Scientist: The target is a dATP/dGTP diphosphohydrolase N-terminal domain-containing protein, or one domain of it: MSTKTKMKPLPKWFNGDVYPKGGTVENIFTGEPAELNANELSMYDLIMGLTMILERTGYRSEKLMKDHRRGLDWFRRANALAYMILLD

The starting design is an antibody Fv: VH: EVQLVQSGAEVKKPGESLKISCKGSGYSFDYSLVGWVRQMPGKGLEWMGVIFPEISYTRYSPSFQGQVTISADKSISTAYLQWSSLKASDTAMYYCARFSLAAHTIYADNGGVVWGKGTTVTVSS VL: QSVLTQPPSASGTPGQRVTISCSGSSSNFEGYYIYWYQQLPGTAPKLFIYRNNLRPSGVPDRFSGSKSGTSASLAISGLRSEDEADYYCAAAPPSSDTTVFGTGTKVTVL

Structure prediction before any mutation:
């Protein structure tokens, strides 16, 4: 189990934008903040973008749904606390 | 890093067909939407439509539905705008723009938006 | 066709504050983000404001945006001669699969 200071590598399937630095993100409903490292921030943005386009397209893409599930699974393993704050 | 390279200027006659291109580089095409914007001489920006190539999802402005075809070839990271029969009123500048799906937080530089330099299309008899 | 309403022009002298309005409807504002583009003559539009009030890297902090109800505003404080350009608002949902542009405002520096 890596420490809080170790950054879990993005999975090979990840084709989203990769950020050079982390940052603070707030839950869109509660405003509760979570600190993300660069890779967690990169994956979070992809997860949120996939959610939005899946909603617009009626969840018709099996590929996008798979990527969304894999992204959530990766994020939960990378930072369970931030997952609970932002995505649960 | 992310670039959109548009095809060169076109001079055409009414009734001719045309397909112009927008090639992306410096990023993965997988999570990008490519939109097309018309700007007629001396006029404002008009959204024509968009493609999400990963799932071949297209959406057109009502003003352009049935007037043009938007398509893409993922294997070469290229989006297209196509007319089957040009009119003089199609004379305009045509921009493509890339919108990242992965640009949802406040940290996405440029809001995940990149523009091409435009393709001038001139249609005259 | 849906379009956002902007004043056709705005002007000021160097150092002044100029404000540009952008008006829409609930159908193109509710749950949508507002963007502002600067367009210099003969060039592609350049993003100056995204997500209502955020500036991309490299855009001066004298540019600010706001959104309230079905209206948005771009403010340019400390007006400079290089700010003379056309400015367009745009509204888009978070999915980015549609966009509505404003009519455009020509800013003149006197």
């Amino acid at each position: 189990m890596s420490t809080k200071t170790k950054m879990k590598p993005l999975p090979k399937w990840f084709n989203g934008d990769v950020y050079p630095k982390g940052g603070t993100v707030e839950n869109i409903f509660t405003g509760e903040p979570a600190e993300l490292n660069a890779n967690e921030l990169s994956m979070y943005d992809l997860i949120m973008g996939l959610t939005m386009i899946l909603e617009r397209t009626g969840y018709r893409s099996e590929k996008l749904m798979k990527d969304h599930r894999r992204g959530l699974d990766w994020f939960r393993r990378a930072n369970a606390l931030a997952y609970m704050i932002l995505l649960d | 890093e992310v670039q959109l390279v548009q095809s060169g200027a076109e001079v055409k006659k009414p009734g001719e067909s045309l397909k112009i291109s927008c090639k992306g580089s410096g990023y993965s095409f997988d999570y990008s939407l490519v939109g097309w914007v018309r700007q007629m001489p001396g006029k404002g920006l008009e959204w024509m439509g968009v493609i999400f190539p990963e799932i071949s999802y297209t959406r057109y402005s009502p003003s352009f539905q049935g007037q043009v075809t938007i398509s893409a070839d993922k294997s070469i990271s290229t989006a297209y705008l196509q007319w089957s029969s040009l009119k003089a009123s199609d004379t305009a500048m045509y921009y493509c723009a890339r919108f990242s799906l992965a640009a949802h937080t406040i940290y996405a530089d440029n809001g995940g938006v990149v523009w091409g330099k435009g393709t001038t299309v001139t249609v005259s008899s | 066709q849906s379009v956002l309403t902007q004043p056709p022009s705005a002007s000021g002298t160097p150092g002044q504050r100029v404000t540009i309005s952008c008006s829409g409807s609930s159908s193109n504002f509710e749950g949508y983000y507002i963007y502002w583009y600067q367009q210099l003559p003969g060039t592609a539009p350049k993003l100056f404001i995204y997500r209502n009030n955020l500036r991309p890297s490299g855009v001066p902090d004298r540019f600010s945006g706001s959104k309230s109800g079905t209206s948005a505003s771009l403010a340019i404080s400390g007006l400079r001669s290089e700010d003379e350009a056309d400015y367009y608002c745009a509204a888009a949902p978070p999915s980015s699969d549609t966009t509505v542009f404003g009519t455009g405002t020509k800013v003149t520096v006197l």

How does it sit?

Colleague: Heavy Phe52, Ile55, Tyr57 and Leu101 cover a helical patch around target Ile53, Thr57 and Leu64. Heavy CDR1 meets target Asn15, heavy CDR3 stretches to target Thr24, and light Asp97 pairs with target Arg56. Numbering runs sequentially along each chain. The structures, and every verdict on binding, come from computation rather than measurement. Each variant is built on and compared with the reference, the best design so far.

Scientist: What does heavy Phe52 to Asn do?

Colleague: It is predicted to impair binding severely. The ring lies against target Ile53 and Leu64, whereas Asn only grazes Ile53. A small polar group probably covers these hydrophobic residues poorly.

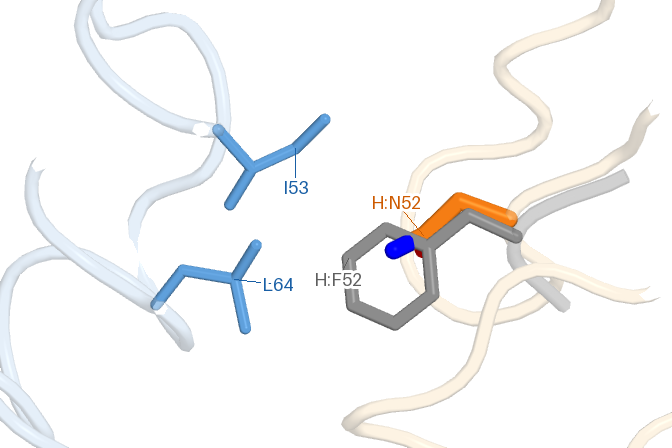
Heavy Phe52 to Asn beside target Ile53 and Leu64, with the old side chain gray, the new one orange and target residues blue. Throughout, dashed lines are the polar contacts of just the one model drawn; the text follows the consensus of the predictions, so the two can differ.

Scientist: And heavy Tyr57 to Thr?

Colleague: That is predicted to be deleterious. Tyr rests on target Ile53 and Thr57, while Thr makes no lasting contact, presumably because it is too short.

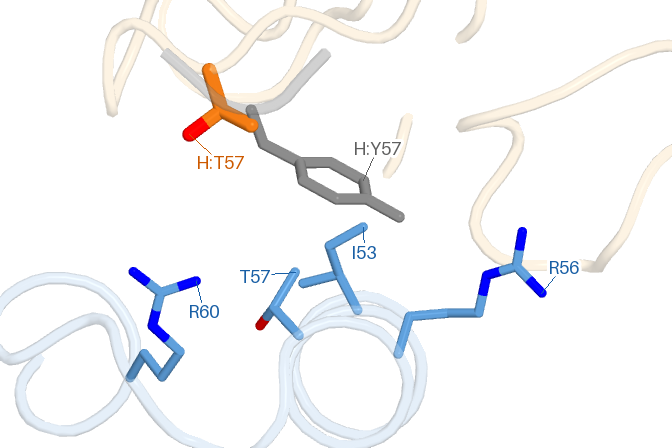
Heavy Tyr57 to Thr near target Ile53, Arg56 and Thr57.

Scientist: What about heavy Thr105 to Tyr?

Colleague: It is predicted to impair binding. This CDR3 Thr touches target Leu41, Tyr44 and Asp45, with a backbone hydrogen bond to Asp45. Tyr loses that bond and the Tyr44 contact, suggesting that its bulk unsettles the loop.

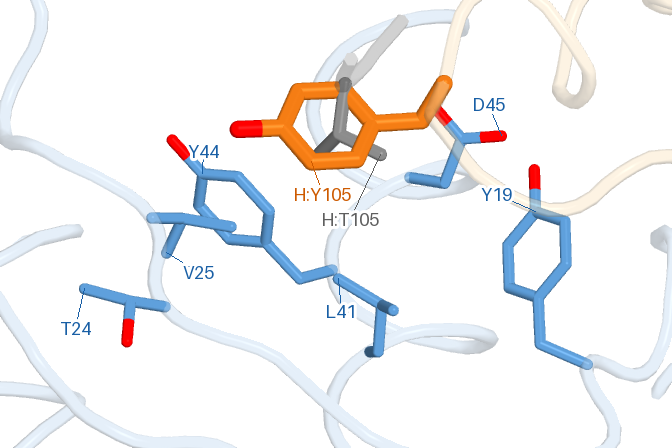
Heavy Thr105 to Tyr near target Leu41, Tyr44 and Asp45.

Scientist: Heavy Asp30 to Trp together with heavy Tyr107 to Ala?

Colleague: The pair is predicted to be neutral, so the reference stays. Trp gives up Asp's hydrogen bond to target Asn15. Tyr lies along target Gly23, Thr24 and Leu41 and bonds to the Thr24 backbone, while Ala only skims that area. The pose shifts, and new contacts, including heavy Tyr57 with target Arg56, may compensate.

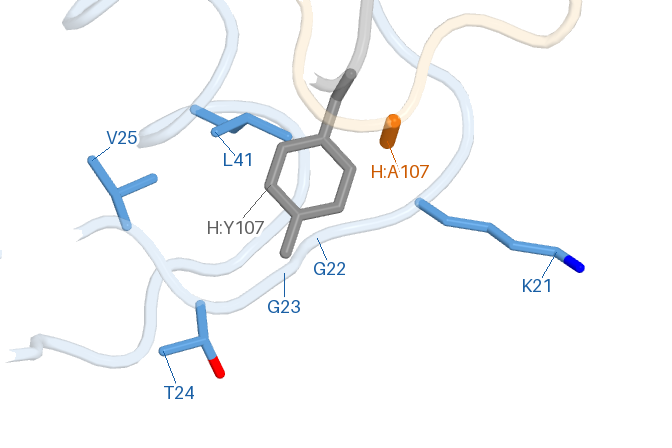
Heavy Tyr107 to Ala near target Gly23, Thr24 and Leu41.

Scientist: How about heavy Tyr107 to Met alone?

Colleague: This is also predicted to be neutral. Met keeps none of Tyr's contacts, so that packing and hydrogen bond apparently contribute little overall.

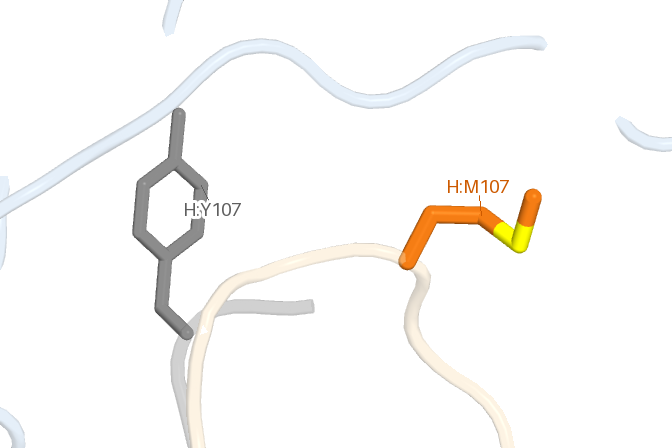
Heavy Tyr107 to Met, with the old binder laid onto the new pose and no target residue close enough to draw.

Scientist: Heavy Leu101 to Tyr with heavy Ala103 to Lys?

Colleague: Together they are predicted to be deleterious. Tyr retains Leu's contacts with target Gly49 and Ile53 and adds Leu50, while Lys, like Ala, just brushes target Asp45. However, heavy Ile55 leaves target Leu64, and heavy Tyr57 leaves target Thr57. Added bulk may disturb CDR2, though neither mutation can be singled out.

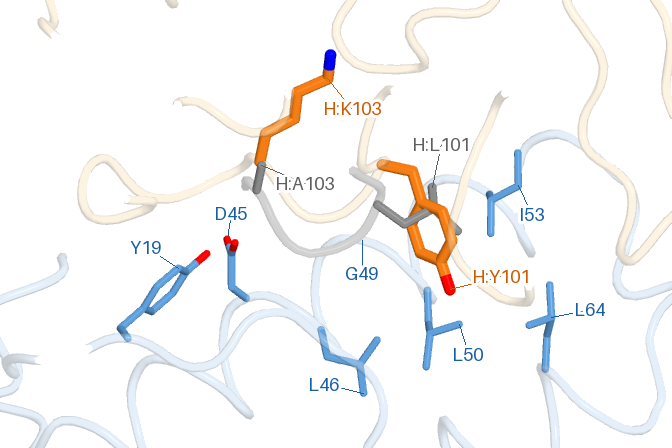
Heavy Leu101 to Tyr and Ala103 to Lys near target Asp45, Gly49, Leu50 and Ile53.

Scientist: What happens with heavy Tyr57 to Trp?

Colleague: The predicted effect is neutral. Trp loses target Ile53 but still reaches target Thr57. Given the result with Thr, a side chain large enough to span the gap seems to matter.

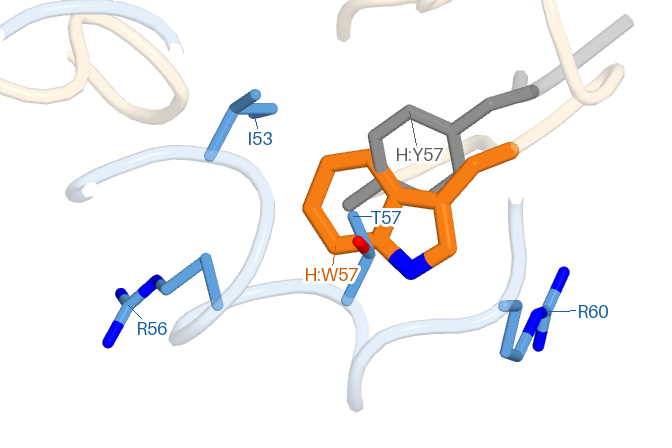
Heavy Tyr57 to Trp near target Ile53, Arg56 and Thr57.

Scientist: And light Thr98 to Met?

Colleague: It is predicted to be neutral. Both side chains sit at the fringe of target Arg56, so there is probably little to gain or lose.

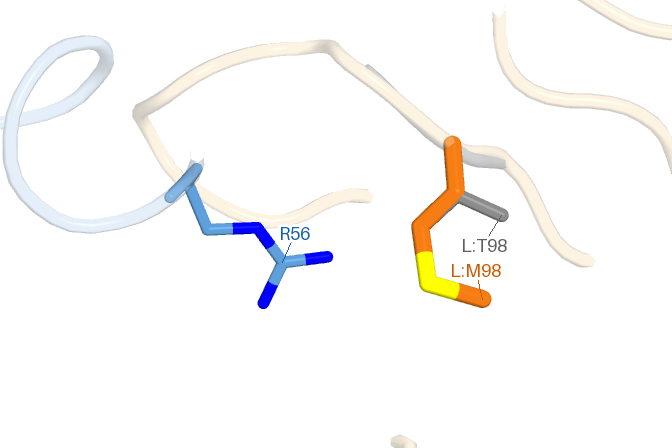
Light Thr98 to Met beside target Arg56.

Scientist: Heavy Phe52 to Tyr?

Colleague: That is predicted to impair binding. Both rings meet target Ile53 and Leu64, so the contacts do not explain it. Placing a hydroxyl in hydrophobic surroundings may be costly.

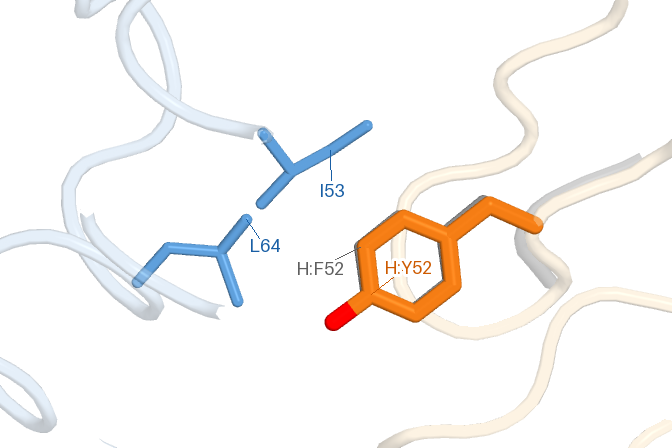
Heavy Phe52 to Tyr beside target Ile53 and Leu64.

Scientist: What about heavy Ile106 to Lys?

Colleague: It is predicted to improve binding, and this variant becomes the reference. Neither residue holds a target contact, though neighboring heavy Tyr107 now reaches target Val25. The cause is unclear, but Lys may suit a solvent-facing loop position better than Ile.

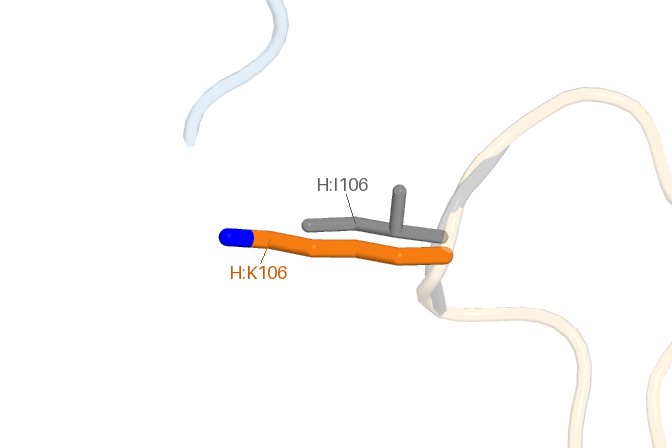
Heavy Ile106 to Lys, with no target residue close enough to draw.

Scientist: Light Asp97 to Asn?

Colleague: This is predicted to be deleterious. Asp forms a salt bridge with target Arg56, which the similarly sized but uncharged Asn hardly reaches. That points to charge, although the bridge from heavy Glu54 to target Lys63 also disappears as other contacts rearrange.

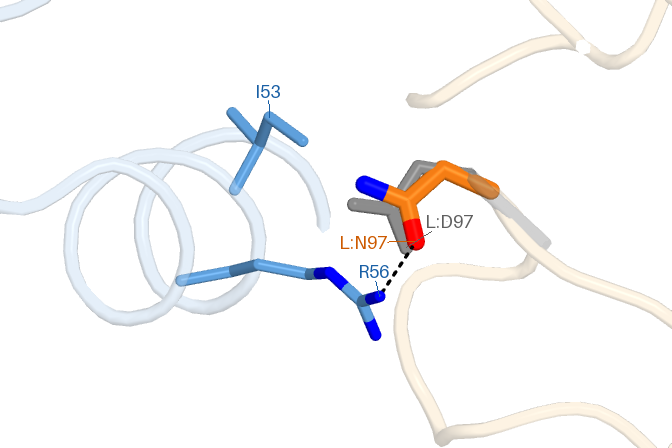
Light Asp97 to Asn near target Ile53 and Arg56.

Scientist: And heavy Asp30 to Leu?

Colleague: It is predicted to impair binding. Leu still touches target Asn15 but loses the hydrogen bond. That is at best a partial explanation, since the neutral pair containing Trp here loses it too.

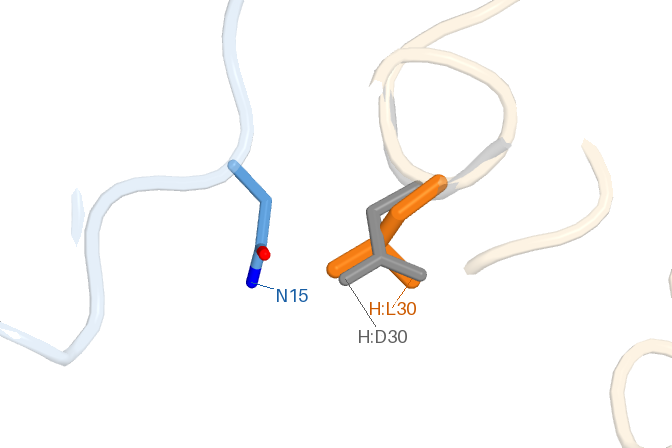
Heavy Asp30 to Leu beside target Asn15.

Scientist: Heavy Leu101 to Asp combined with light Asp97 to Asn?

Colleague: The combination is predicted to be strongly deleterious. Heavy Asp101 abandons target Gly49 and Ile53, and light Asn97 offers target Arg56 a hydrogen bond in place of the salt bridge. The light mutation alone costs less, so putting charge at this hydrophobic site probably adds to the damage.

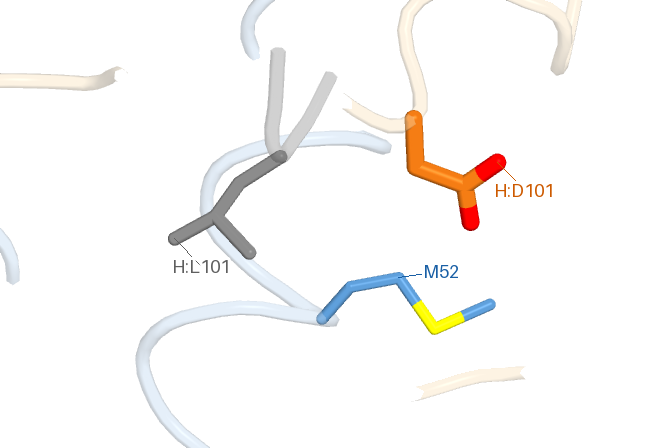
Heavy Leu101 to Asp near target Met52, with the old binder laid onto the new pose.

Scientist: What does heavy His104 to Phe do?

Colleague: It is predicted to be neutral. His touches target Met48, and Phe adds target Ile28, Met52 and Asp45, with a backbone hydrogen bond to the last. Meanwhile, heavy Arg98 and Ser100 lose their polar links to target Asp17, so gains and losses may cancel.

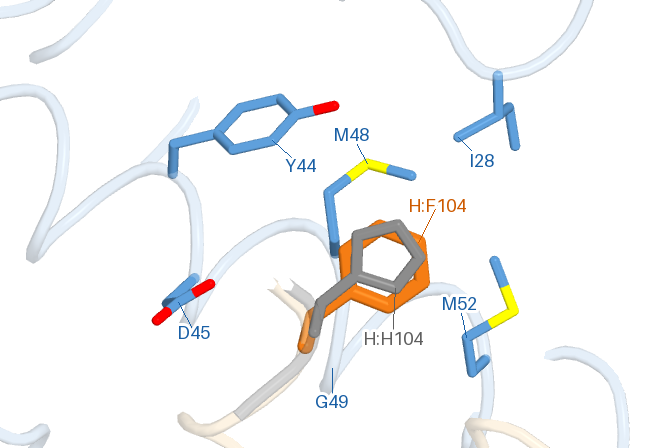
Heavy His104 to Phe near target Ile28, Asp45, Met48 and Met52.

Scientist: Heavy Phe52 to Trp?

Colleague: That is predicted to impair binding greatly. Trp still meets target Ile53 and Leu64, but heavy Tyr57, heavy Leu101 and light Ser95 each lose some packing. The larger ring may wedge the surfaces apart.

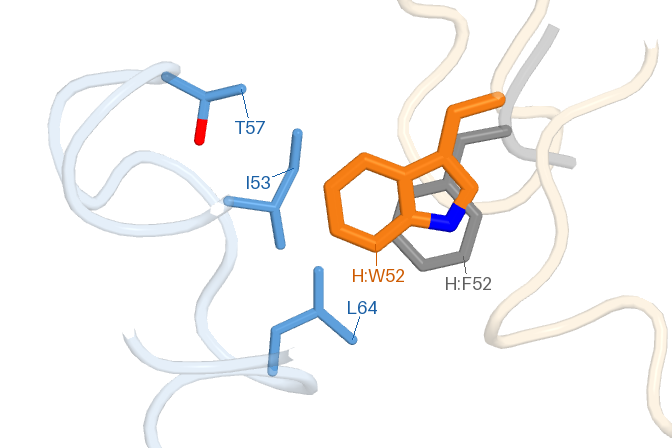
Heavy Phe52 to Trp near target Ile53, Thr57 and Leu64.

Scientist: Heavy Tyr107 to Asp with light Asp97 to Arg?

Colleague: They are predicted to be strongly deleterious. The modelled pose is too uncertain to read new contacts from. Arg could repel target Arg56 where Asp attracts it, but the two mutations' effects cannot be separated.

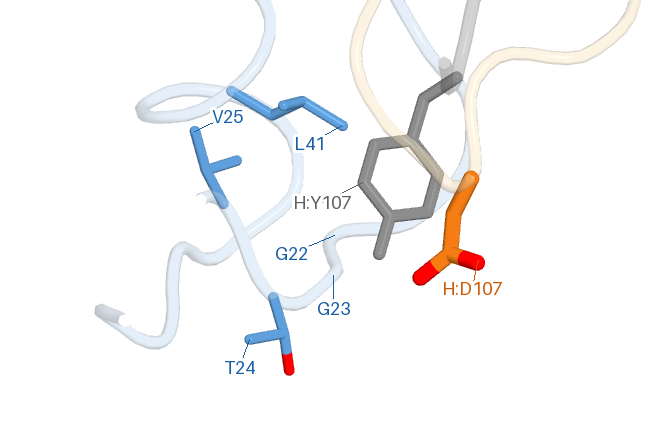
Heavy Tyr107 to Asp with target Gly23, Thr24, Val25 and Leu41.

Scientist: How about heavy Tyr31 to Ser with heavy Ile55 to Phe?

Colleague: This variant is predicted to be neutral. Ser bonds to the backbone of target Asn15 but loses Tyr's contacts with target Leu46, Leu50 and Asp67. Phe keeps Ile's current partners, target Ser61 and Leu64, and adds Thr57. One change may offset the other.

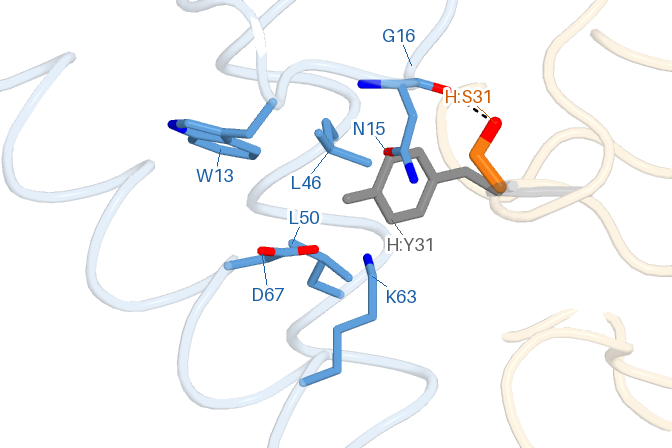
Heavy Tyr31 to Ser near target Asn15, Leu46, Leu50 and Asp67.

Scientist: And heavy Ser28 to Asn with light Ser95 to Leu?

Colleague: The pair is predicted to be beneficial and is carried forward. Asn stays against target Asn15 without Ser's hydrogen bond to its backbone. Leu meets the same target Met52, Ile53 and Arg56 as Ser, perhaps covering them better with its larger nonpolar surface. Heavy Tyr31 gains hydrogen bonds to target Asn15 and Lys63, while heavy Asp30 and Glu54 lose their polar links to them. Neither mutation can take sole credit.

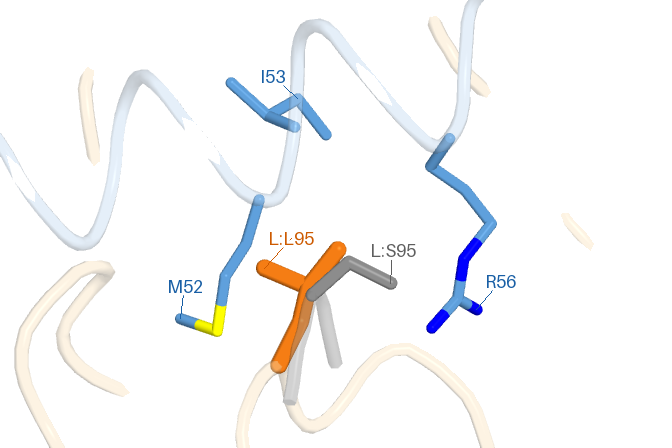
Light Ser95 to Leu near target Met52, Ile53 and Arg56.

Scientist: Which design comes out best overall?

Colleague: The one combining heavy Ser28 to Asn, heavy Ile106 to Lys and light Ser95 to Leu. It has a confidently modelled interface and is predicted to improve binding greatly over the start: VH: EVQLVQSGAEVKKPGESLKISCKGSGYNFDYSLVGWVRQMPGKGLEWMGVIFPEISYTRYSPSFQGQVTISADKSISTAYLQWSSLKASDTAMYYCARFSLAAHTKYADNGGVVWGKGTTVTVSS VL: QSVLTQPPSASGTPGQRVTISCSGSSSNFEGYYIYWYQQLPGTAPKLFIYRNNLRPSGVPDRFSGSKSGTSASLAISGLRSEDEADYYCAAAPPLSDTTVFGTGTKVTVL

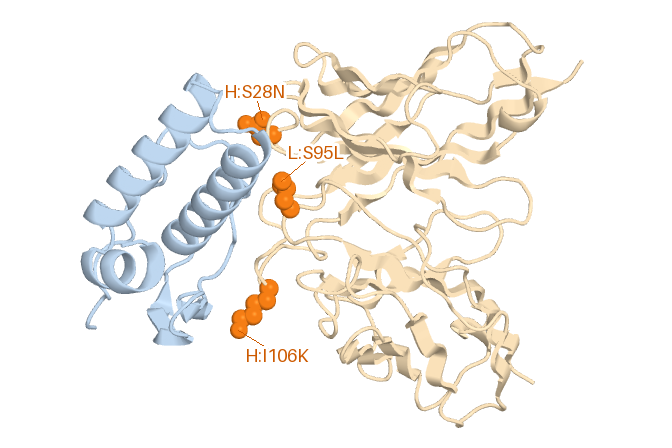
The final complex, with the target pale blue, the binder pale orange and the changed side chains as orange spheres.

Scientist: So what does this target want from a binder?

Colleague: The predictions favor closely fitted hydrophobic cover around target Ile53 and Leu64. That means Phe at heavy 52, Leu at heavy 101 and a large aromatic at heavy 57. Around this core, they favor Asp at light 97 facing target Arg56, Thr over Tyr at heavy 105, and Asp over Leu at heavy 30. They also prefer Lys at heavy 106, and Leu at light 95 paired with Asn at heavy 28.

They argue against making heavy 52 more polar or larger, shortening heavy 57, placing an acid at heavy 101 or removing the one at light 97. Heavy 104, heavy 107 and light 98 each tolerate some change, and extra contacts alone do not ensure better predicted binding.